Nanobody design against a DUF2334 domain-containing protein

The target is a DUF2334 domain-containing protein from Pseudomonadota.

Target sequence: MSAPPPPDNPRAGGPIVSIHDVMPHTLERVGHLLGLTAPLGPVDLLVVPGLDWQPPHIATLKGWQQAGHRLAGHGWTHKARHIKRPYHRLHSLLVSRDVAEHLALDADGIIELMNRCHGWFAAHDLAPPDLYVPPAWALGPLPRHRLNETPFQRVEVLAGVIDTTCGHLTPSPVIGFEADTPLRALTLKTLNSLQLNWARITNRPWRLAIHPDDHTLKLAPNLHTTLERARPGATESKGALPP

Starting nanobody, numbered sequentially along the chain: QVQLQESGGGLVQAGGSLTLSCAVSGLTFSLDAMGWFRQAPGKEREFVAAIIWSIGNTYYTDSVKGRFTISRDNAKNTVFLQMNSLKPEDTAVYYCAAVSIVLAVFIDEPESYAYWGQGTQVTVSS

Structure prediction before any mutation:
Amino acid sequence: MSAPPPPDNPRAGGPIVSIHDVMPHTLERVGHLLGLTAPLGPVDLLVVPGLDWQPPHIATLKGWQQAGHRLAGHGWTHKARHIKRPYHRLHSLLVSRDVAEHLALDADGIIELMNRCHGWFAAHDLAPPDLYVPPAWALGPLPRHRLNETPFQRVEVLAGVIDTTCGHLTPSPVIGFEADTPLRALTLKTLNSLQLNWARITNRPWRLAIHPDDHTLKLAPNLHTTLERARPGATESKGALPP
Amino acid sequence: QVQLQESGGGLVQAGGSLTLSCAVSGLTFSLDAMGWFRQAPGKEREFVAAIIWSIGNTYYTDSVKGRFTISRDNAKNTVFLQMNSLKPEDTAVYYCAAVSIVLAVFIDEPESYAYWGQGTQVTVSS
């Protein structure tokens, strides 16, 4: 007996929420975030498998999956080798280069990592995910024609979502809040504003990407405002402004 | 504003060598995927080589593996393409390209690159 695949068509013009860095030591914070995002419906939970998962942690993931949330693959350890590039530390305006796990690998290594990530779910009696999000959205040097060698059906990068069977990228905005420096915060705030305007005008779904510690970072107020504005019915209340 | 300028092209006999340079100037702090592409007359622009500066990893199309070497001078923001054992089939305009790796979906595709040089002609005579 097989269940039908979940719909891949979330509500138009609204967010598809993801919570990154789902790890044994982040589960309590992820649970809190799920309370905050509940008005927005089920979310994508980006699981990092190559860590010390114990049976109670797996039971938590199973419970969230049974509640309608979707598990997705998110690297193996979510750690990059130490990269000595002081010159490049100023280049990481959107994401941290220290956690871009794929950048230390060649194409064969990336495919092996993705296969290992995918296999972990079945080994723990979790439904295998169809979605993979590379750490830091950085796919690395994996050519388009080799994506069909990976076990996932979809890969999300900052530019959008790639169908791995044909390599087609569907553009989709990604809104993020992981800003630990003032320069990164300014850059993300500006980019978020532009992408939200584009999504509103085009009535396209958009990714609302949350990391467990975003509430402690410089864009925490923007995260809370964005969640409040994205609630079903919030736009109608505010859109009834007098002429 | 980022500017890329290629140099080092020219005419060379088959079996010979050339070194192409690509100087990168302007606001470069987010650029860390750099590549060489080439376009022969009547053909599409094709991938030759790429380097990811932060880790030093290099990638080559099959037809140039073992003959071409991409490298970068970190102090000068210059990317090089050492071309050895040149063949008439290597005749093309060679372009340097750059992008932030987090924005580059497929490093072997021209569409992934945000910044391009003007190109330098390489002609390999038989």
């Amino acid at each position: 007996m097989s269940a039908p695949p979940p719909p891949d068509n979330p509500r138009a013009g609204g967010p598809i929420v993801s919570i990154h860095d789902v790890m044994p030591h982040t589960l309590e914070r992820v649970g809190h975030l799920l309370g905050l995002t509940a008005p927005l419906g089920p979310v994508d939970l980006l699981v990092v498998p190559g860590l010390d998962w114990q049976p109670p942690h797996i039971a938590t993931l199973k419970g969230w999956q049974q509640a309608g949330h979707r598990l997705a693959g998110h690297g193996w350890t979510h750690k990059a080798r130490h990269i000595k590039r002081p010159y490049h530390r100023l280049h990481s305006l959107l994401v941290s280069r220290d956690v871009a796990e794929h950048l230390a690998l060649d194409a064969d290594g990336i495919i092996e990592l993705m296969n290992r990530c995918h296999g972990w779910f079945a080994a723990h009696d979790l439904a295998p995910p169809d979605l993979y999000v590379p750490p830091a959205w950085a796919l690395g040097p994996l050519p388009r024609h080799r994506l069909n060698e990976t076990p996932f059906q979809r890969v999300e990068v900052l530019a959008g979502v790639i169908d791995t069977t044909c390599g087609h990228l569907t553009p989709s905005p990604v809104i993020g809040f992981e800003a630990d420096t003032p320069l990164r915060a300014l850059t993300l705030k500006t980019l978020n504003s532009l992408q939200l305007n584009w999504a509103r005008i085009t009535n396209r779904p958009w990714r609302l990407a949350i990391h467990p510690d975003d509430h402690t970072l410089k864009l925490a107020p923007n995260l809370h405002t964005t969640l409040e504005r994205a609630r079903p019915g919030a736009t109608e209340s505010k859109g009834a402004l007098p002429p | 504003q980022v500017q890329l300028q290629e140099s080092g092209g020219g005419l060379v006999q088959a079996g010979g060598s050339l070194t192409l340079s690509c100087a990168v100037s302007g606001l470069t702090f987010s650029l860390d995927a750099m590549g060489w592409f080439r376009q022969a007359p009547g053909k599409e622009r094709e991938f030759v080589a790429a380097i990811i500066w932060s880790i030093g990893n290099t990638y080559y199309t099959d037809s140039v593996k073992g003959r071409f070497t991409i490298s970068r001078d970190n102090a000068k923001n210059t990317v090089f393409l050492q071309m050895n054992s040149l063949k008439p089939e290597d005749t093309a305009v060679y372009y340097c390209a750059a992008v932030s790796i987090v924005l580059a979906v497929f490093i072997d595709e021209p569409e992934s690159y945000a910044y391009w040089g003007q190109g330098t002609q390489v002609t390999v005579s038989s």

All structures and binding effects here come from computation rather than experiment.

Trial 1 makes Ser100Asn and Leu103Gly in the nanobody's CDR3. Ser100 has no lasting target contact, and Leu103 only grazes the target's Leu94 and Leu158. Predicted affinity falls sharply, with no reliable bound structure, so the starting design remains the incumbent. Such light contacts hardly explain the loss, though glycine may make the loop too flexible.

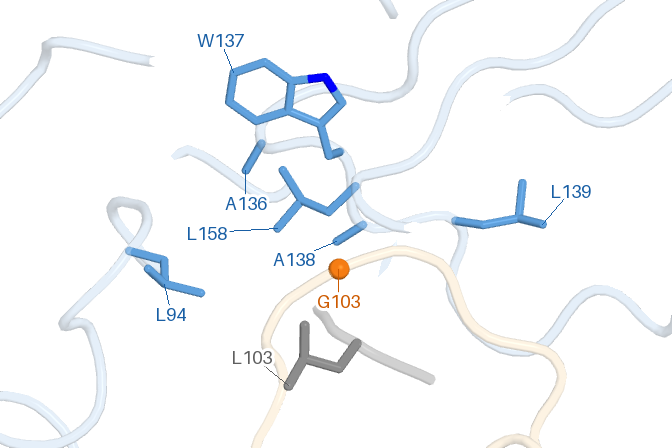
Leu103Gly overlaid on the incumbent's pose near target Leu94 and Leu158, with the old side chain gray, the new orange and target residues blue. In every panel, a dashed line is a polar contact in that particular model; the description keeps to bonds found in a majority of the models.

Trial 2 pairs Ser100Asn with Val102Leu, replacing a CDR3 valine that rests on the target's Leu158. The pair is predicted to strengthen binding and is carried forward. Leu102 now meets target Ala136, Asn100 makes no steady contact, and the binder's Phe29 leaves target Leu93. The longer leucine may fit this nonpolar patch better, although the two mutations are not separated. Since Asn100 is tolerated here, Gly103 is the likelier cause of trial 1's result.

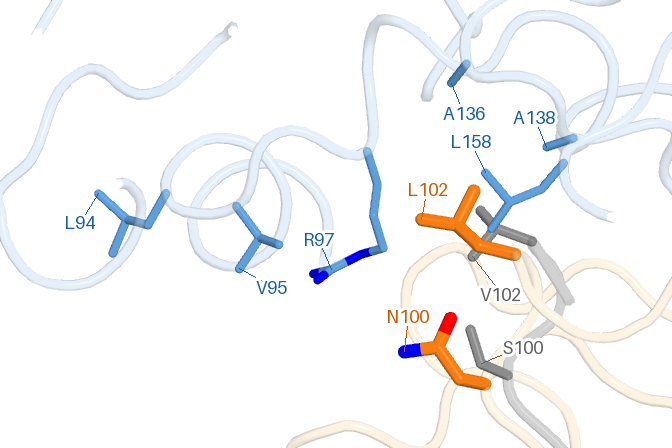
Val102Leu and Ser100Asn near target Ala136 and Leu158.

Trial 3 introduces Tyr59Arg in CDR2 and Leu103Asp in CDR3. Tyr59 hydrogen-bonds to the backbone of target Leu103 and Leu105 and lies against Pro141, while the binder's own Leu103 brushes target Leu158. The variant is predicted to bind far worse, and no dependable complex emerges. Arginine probably cannot reproduce tyrosine's combination of ring and hydroxyl, and aspartate brings charge near a nonpolar surface.

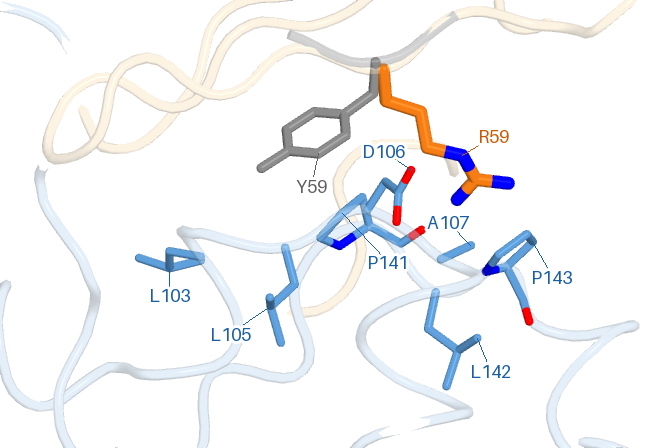
Tyr59Arg overlaid on the incumbent's pose near target Leu103, Leu105 and Pro141.

Trial 4 changes CDR3 with Leu102Met, Val105Ser, Phe106Leu and Glu109Asp. On the target, Leu102 touches Ala136, Val105 sits on the strand residues Val157 and Leu169, and Glu109 forms a salt bridge with Arg144. Phe106 nestles among Leu139, Pro143, Arg144, Leu147 and Ile162. Predicted affinity decreases steeply, leaving no trustworthy pose. A polar serine, the loss of the ring and a shorter acid could each contribute.

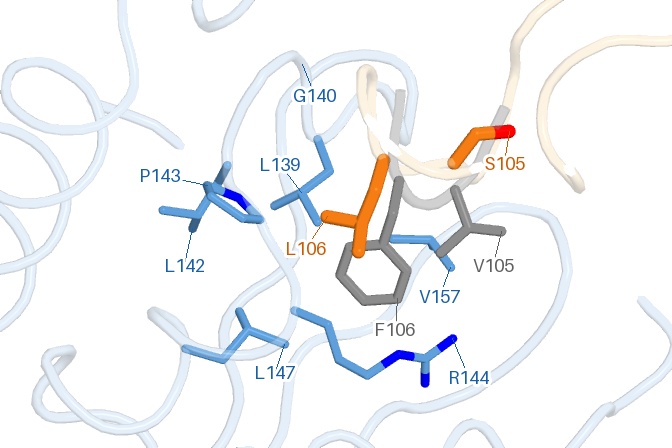
Phe106Leu and Val105Ser overlaid on the incumbent's pose near target Leu139, Leu147 and Val157.

Trial 5 combines Asn100Ser, Leu102Val, Leu103Ala and Val105Leu. Asn100 holds no steady contact, while the other three meet the target at Ala136, lightly at Leu158, and at Val157 and Leu169, respectively. The set is predicted to weaken binding greatly, and the binder cannot be placed with confidence. The first two mutations restore starting residues, so suspicion falls on the others. Alanine may support the loop poorly, or leucine may crowd the space that valine fills.

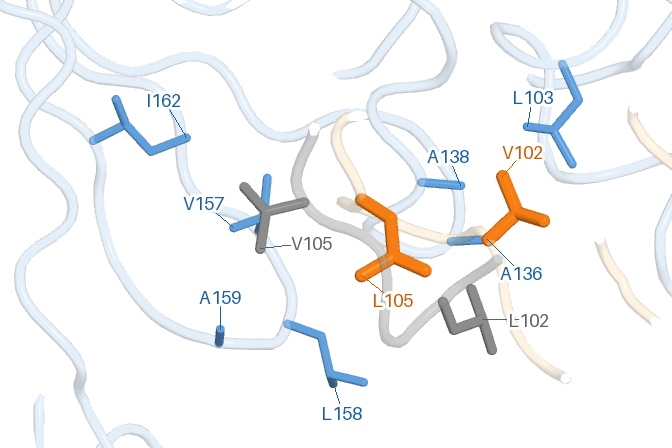
Val105Leu and Leu102Val overlaid on the incumbent's pose near target Ala136, Val157 and Leu158.

Trial 6 makes Ala33Leu in CDR1 and Ser54Asp in CDR2, where neither original residue consistently touches the target. Predicted affinity rises, and this variant becomes the incumbent. The pose shifts: Asp54 settles against target Ile83, Leu102 leaves target Ala136, and Leu33 makes no lasting contact. An acid may suit this arginine-rich stretch of the target, though no salt bridge appears, and Leu33 could act by repositioning the binder's loops.

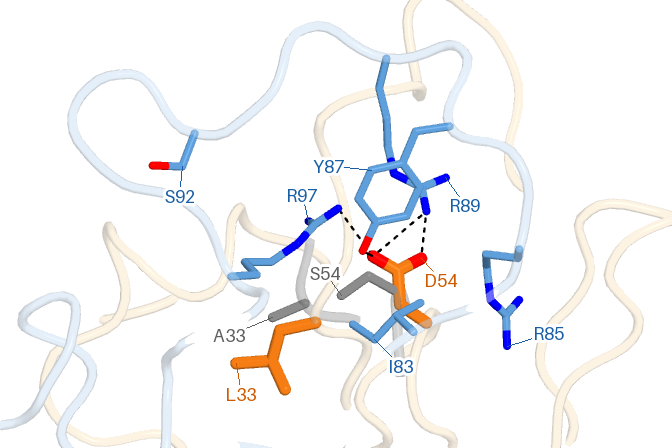
Ser54Asp and Ala33Leu near target Ile83, Arg85 and Arg89.

Trial 7 tests Ile52Lys in CDR2 and Glu109Trp in CDR3. Ile52 leans on the target's Leu103, and Glu109 pairs with its Arg144. The result is predicted to bind much worse, with no credible bound arrangement. Lysine puts a charge where a hydrophobic contact was, and tryptophan cannot form the salt bridge, so either could be responsible.

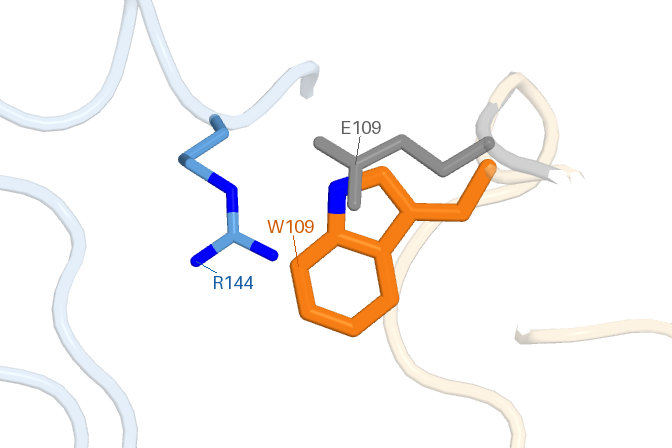
Glu109Trp overlaid on the incumbent's pose beside target Arg144.

Trial 8 brings together Ile55Val, Phe106Tyr, Ile107Val and Asp108Ser. Ile55, in CDR2, covers target Ile83 and Leu103. In CDR3, Phe106 occupies its pocket, with Ile107 on target Pro141 and Asp108 on Pro143. Predicted affinity drops heavily, and the complex is left uncertain. The mostly nonpolar pocket may have no room for a hydroxyl, but three neighboring or contacting side chains also shrink.

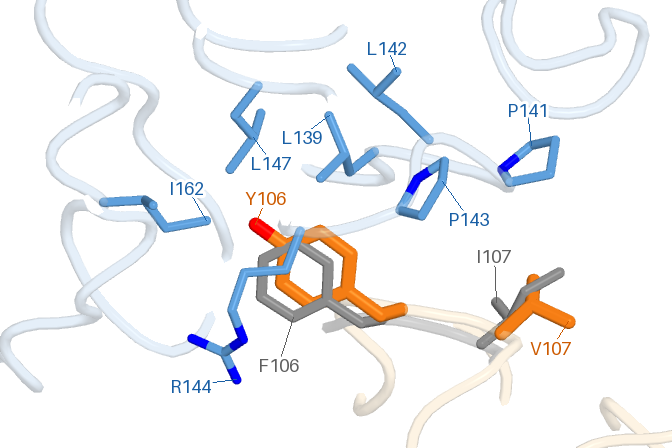
Phe106Tyr and Ile107Val overlaid on the incumbent's pose near target Pro141, Pro143 and Ile162.

Trial 9 makes Phe29Trp in CDR1 and Asp54Glu. Phe29 skims target Arg89, and Asp54 rests on Ile83. Predicted affinity is essentially unchanged, so the incumbent stays. Trp29 reaches target Leu90, and Glu54 moves to His88 and Arg89. This part of the interface seems to accept larger residues of similar chemistry without rewarding them.

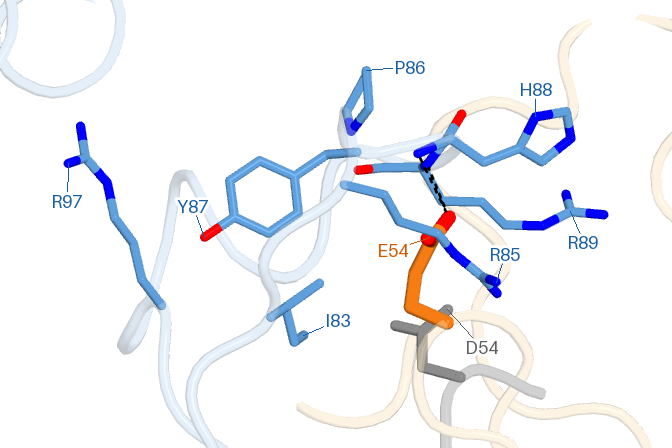
Asp54Glu near target Ile83, His88 and Arg89.

Trial 10 applies Asp54Ser, Ile55Val, Leu102Val and Leu103Ala. Asp54 and Ile55 share target Ile83, and Ile55 also touches target Leu103. Leu102 now lies on Ser92, Val95 and Ala138, while the binder's Leu103 grazes Leu158. These mutations are predicted to weaken binding and are dropped. Ser54 only brushes target Ile83 and Arg85, Val55 keeps both partners, Val102 moves to His91 and Leu158, and Ala103 loses touch. Every side chain is smaller, so looser packing is a plausible cause. A pose survives with Val55 and Ala103, suggesting that neither alone accounts for trial 8 or trial 5.

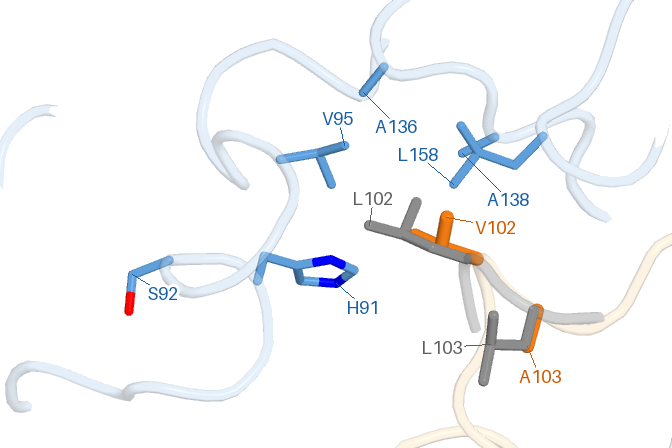
Leu102Val and Leu103Ala near target His91, Val95 and Leu158.

Trial 11 tries Ser30Lys in CDR1 with Ile55Leu. Ser30 sits at the edge of target Arg89, and Ile55 spans target Ile83 and Leu103. The variant is predicted to bind about as well as the incumbent and is not kept. Lys30 finds target Leu93, while Leu55 retains only Ile83, so a small gain and a small loss may cancel.

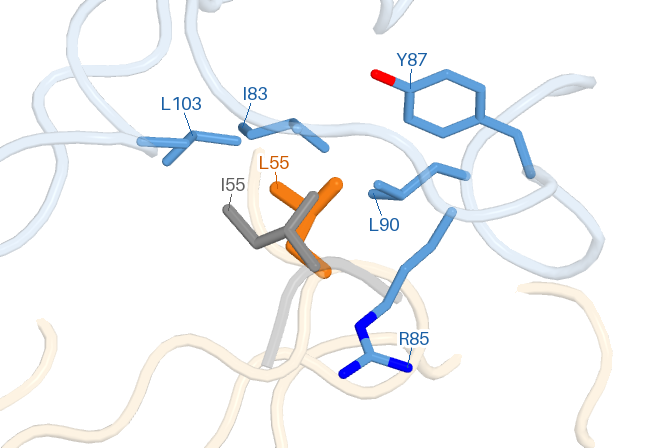
Ile55Leu near target Ile83 and Leu103.

Trial 12 combines Leu31Ala, Ile55Leu, Ile101Val and Ile107Phe. Leu31, in CDR1, has no steady target partner. Ile55 touches target Ile83 and Leu103, Ile101 meets that same leucine, and Ile107 rests on Pro141. Predicted affinity increases, and all four mutations enter the incumbent. Leu55 adds target Tyr87 to its partners, Val101 keeps target Leu103, and Phe107 covers Gly140 as well as Pro141. Ala31 makes no steady contact, and Leu102 trades target Ala138 for His91. An aromatic ring should suit a flat glycine-proline surface, making Phe107 a plausible contributor, but its effect is not isolated.

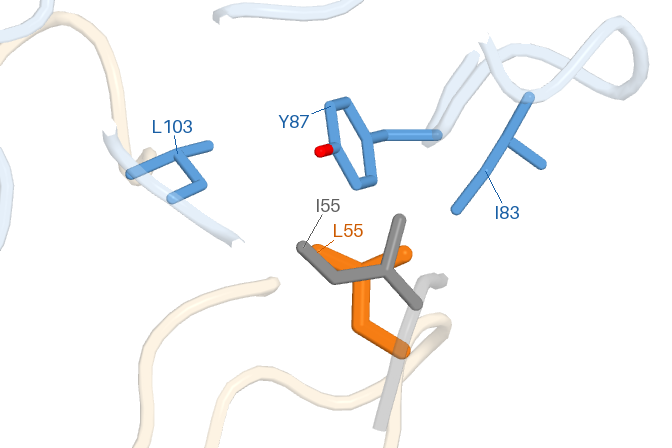
Ile55Leu near target Ile83, Tyr87 and Leu103.

Trial 13 makes Pro110Ala and Tyr113Trp at CDR3 positions with no lasting target contact. Predicted affinity holds roughly level, and the incumbent is retained. Neither new residue engages the target. Asp54 and Leu55 both lose target Tyr87, which suggests that those contacts contribute little.

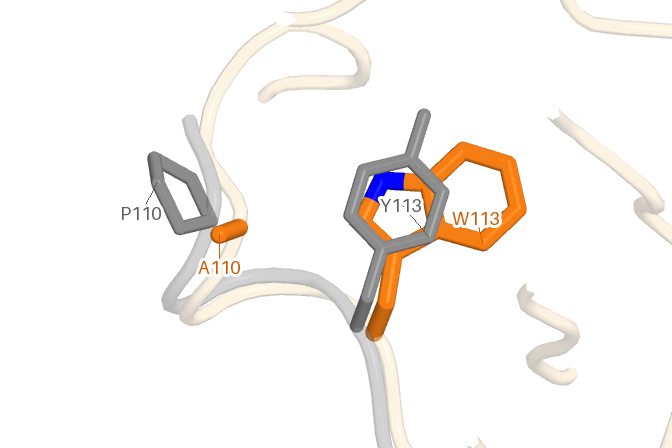
Pro110Ala and Tyr113Trp, with no target residue near enough to draw.

Trial 14 introduces Leu103Asn and Phe106Glu. The binder's Leu103 lightly touches target Leu158, and Phe106 fills the pocket lined by Leu139, Leu147 and Ile162. The pair is predicted to weaken binding severely, and yields no convincing pose. Although target Arg144 is close, burying a carboxylate among these nonpolar residues is probably costly. Asn103 may add to the loss.

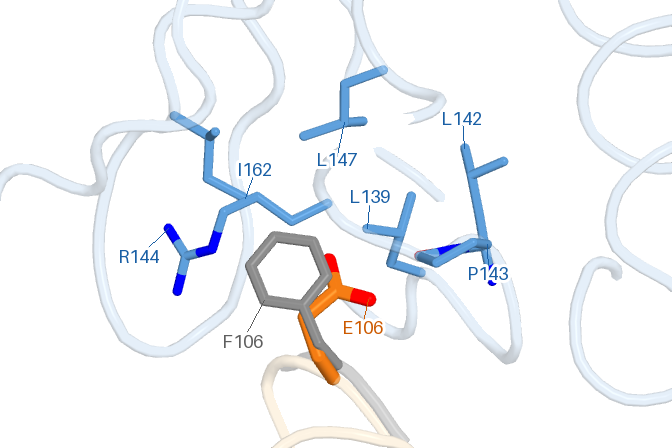
Phe106Glu overlaid on the incumbent's pose near target Arg144, Leu147 and Ile162.

Trial 15 spans the three CDRs with Thr28Tyr, Tyr59Asp, Asn100Lys and Phe106Leu. Thr28 has no steady contact, and Asn100 skims target Leu90 and His91. Tyr59 hydrogen-bonds to the backbone of target Leu103 and lies on Pro141, while Phe106 sits in its pocket. Predicted affinity plunges, with no reliable complex. Removing two well-packed rings is the likeliest explanation, though the other mutations may matter too.

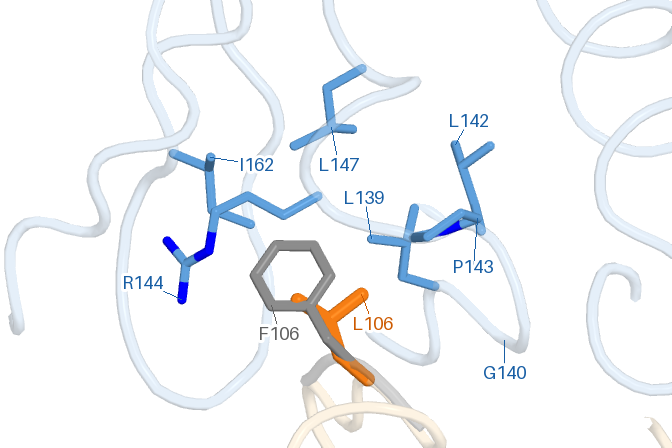
Phe106Leu overlaid on the incumbent's pose near target Leu139, Pro143 and Leu147.

Trial 16 makes Phe106Ile and Phe107Thr, replacing the ring in the target's pocket and the ring over its Gly140 and Pro141. This variant is predicted to bind far worse and has no well-defined pose. Isoleucine is hydrophobic but probably the wrong shape for the pocket, and threonine offers little surface to the proline.

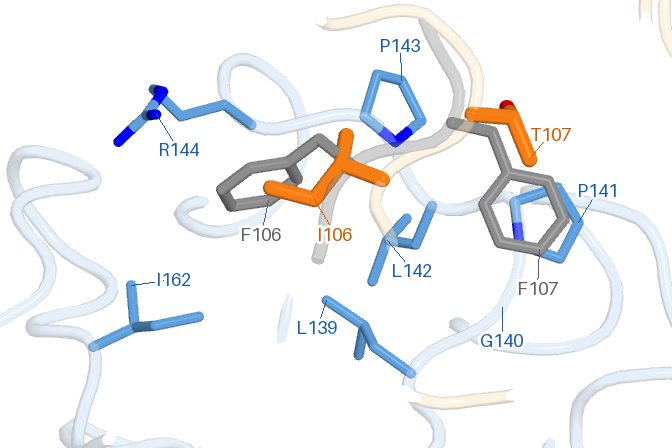
Phe106Ile and Phe107Thr overlaid on the incumbent's pose near target Gly140, Pro141 and Ile162.

The best design is the incumbent from trial 12, carrying Leu31Ala, Ala33Leu, Ser54Asp, Ile55Leu, Ser100Asn, Ile101Val, Val102Leu and Ile107Phe. It is predicted to bind far better than the starting nanobody, with a confidently modelled interface.

Final sequence: QVQLQESGGGLVQAGGSLTLSCAVSGLTFSADLMGWFRQAPGKEREFVAAIIWDLGNTYYTDSVKGRFTISRDNAKNTVFLQMNSLKPEDTAVYYCAAVNVLLAVFFDEPESYAYWGQGTQVTVSS

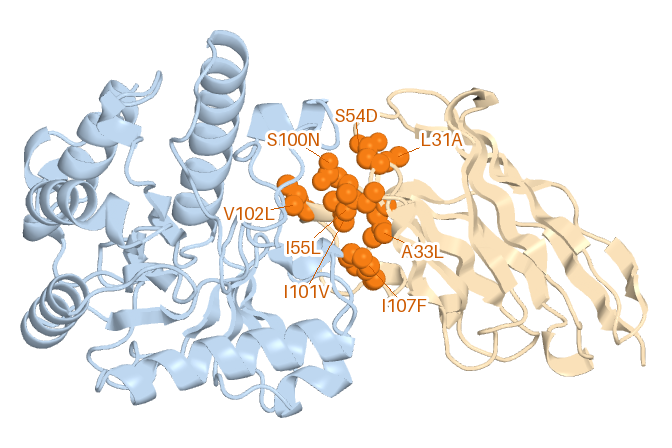
The whole final complex, with the target pale blue, the binder pale orange and side chains that differ from the start as orange spheres.

The predictions favor a hydrophobic CDR3 built around Phe106, seated among the target's Leu139, Pro143, Arg144, Leu147 and Ile162. Every variant replacing it loses a reliable pose, although each carries other mutations too. Around it they favor a compact valine at binder position 105 on target Val157 and Leu169, phenylalanine at 107 over Gly140 and Pro141, leucine at 102 against His91 and Val95, and glutamate at 109 for the salt bridge to Arg144.

The target's Leu103 is a second focus, with the binder's aliphatic Ile52, Leu55 and Val101 around its side chain and Asn57 and Tyr59 hydrogen-bonding to its backbone. An acid at binder position 54 appears to suit the neighboring target loop, where Asp54 hydrogen-bonds to His88. Binder positions 29, 30, 110 and 113 tolerate the changes tried. The predictions argue against charges at binder positions 52, 59 and 106, polar residues at 105 and 107, and smaller or polar replacements for the binder's Leu103, which seems to matter despite its slight contact with the target.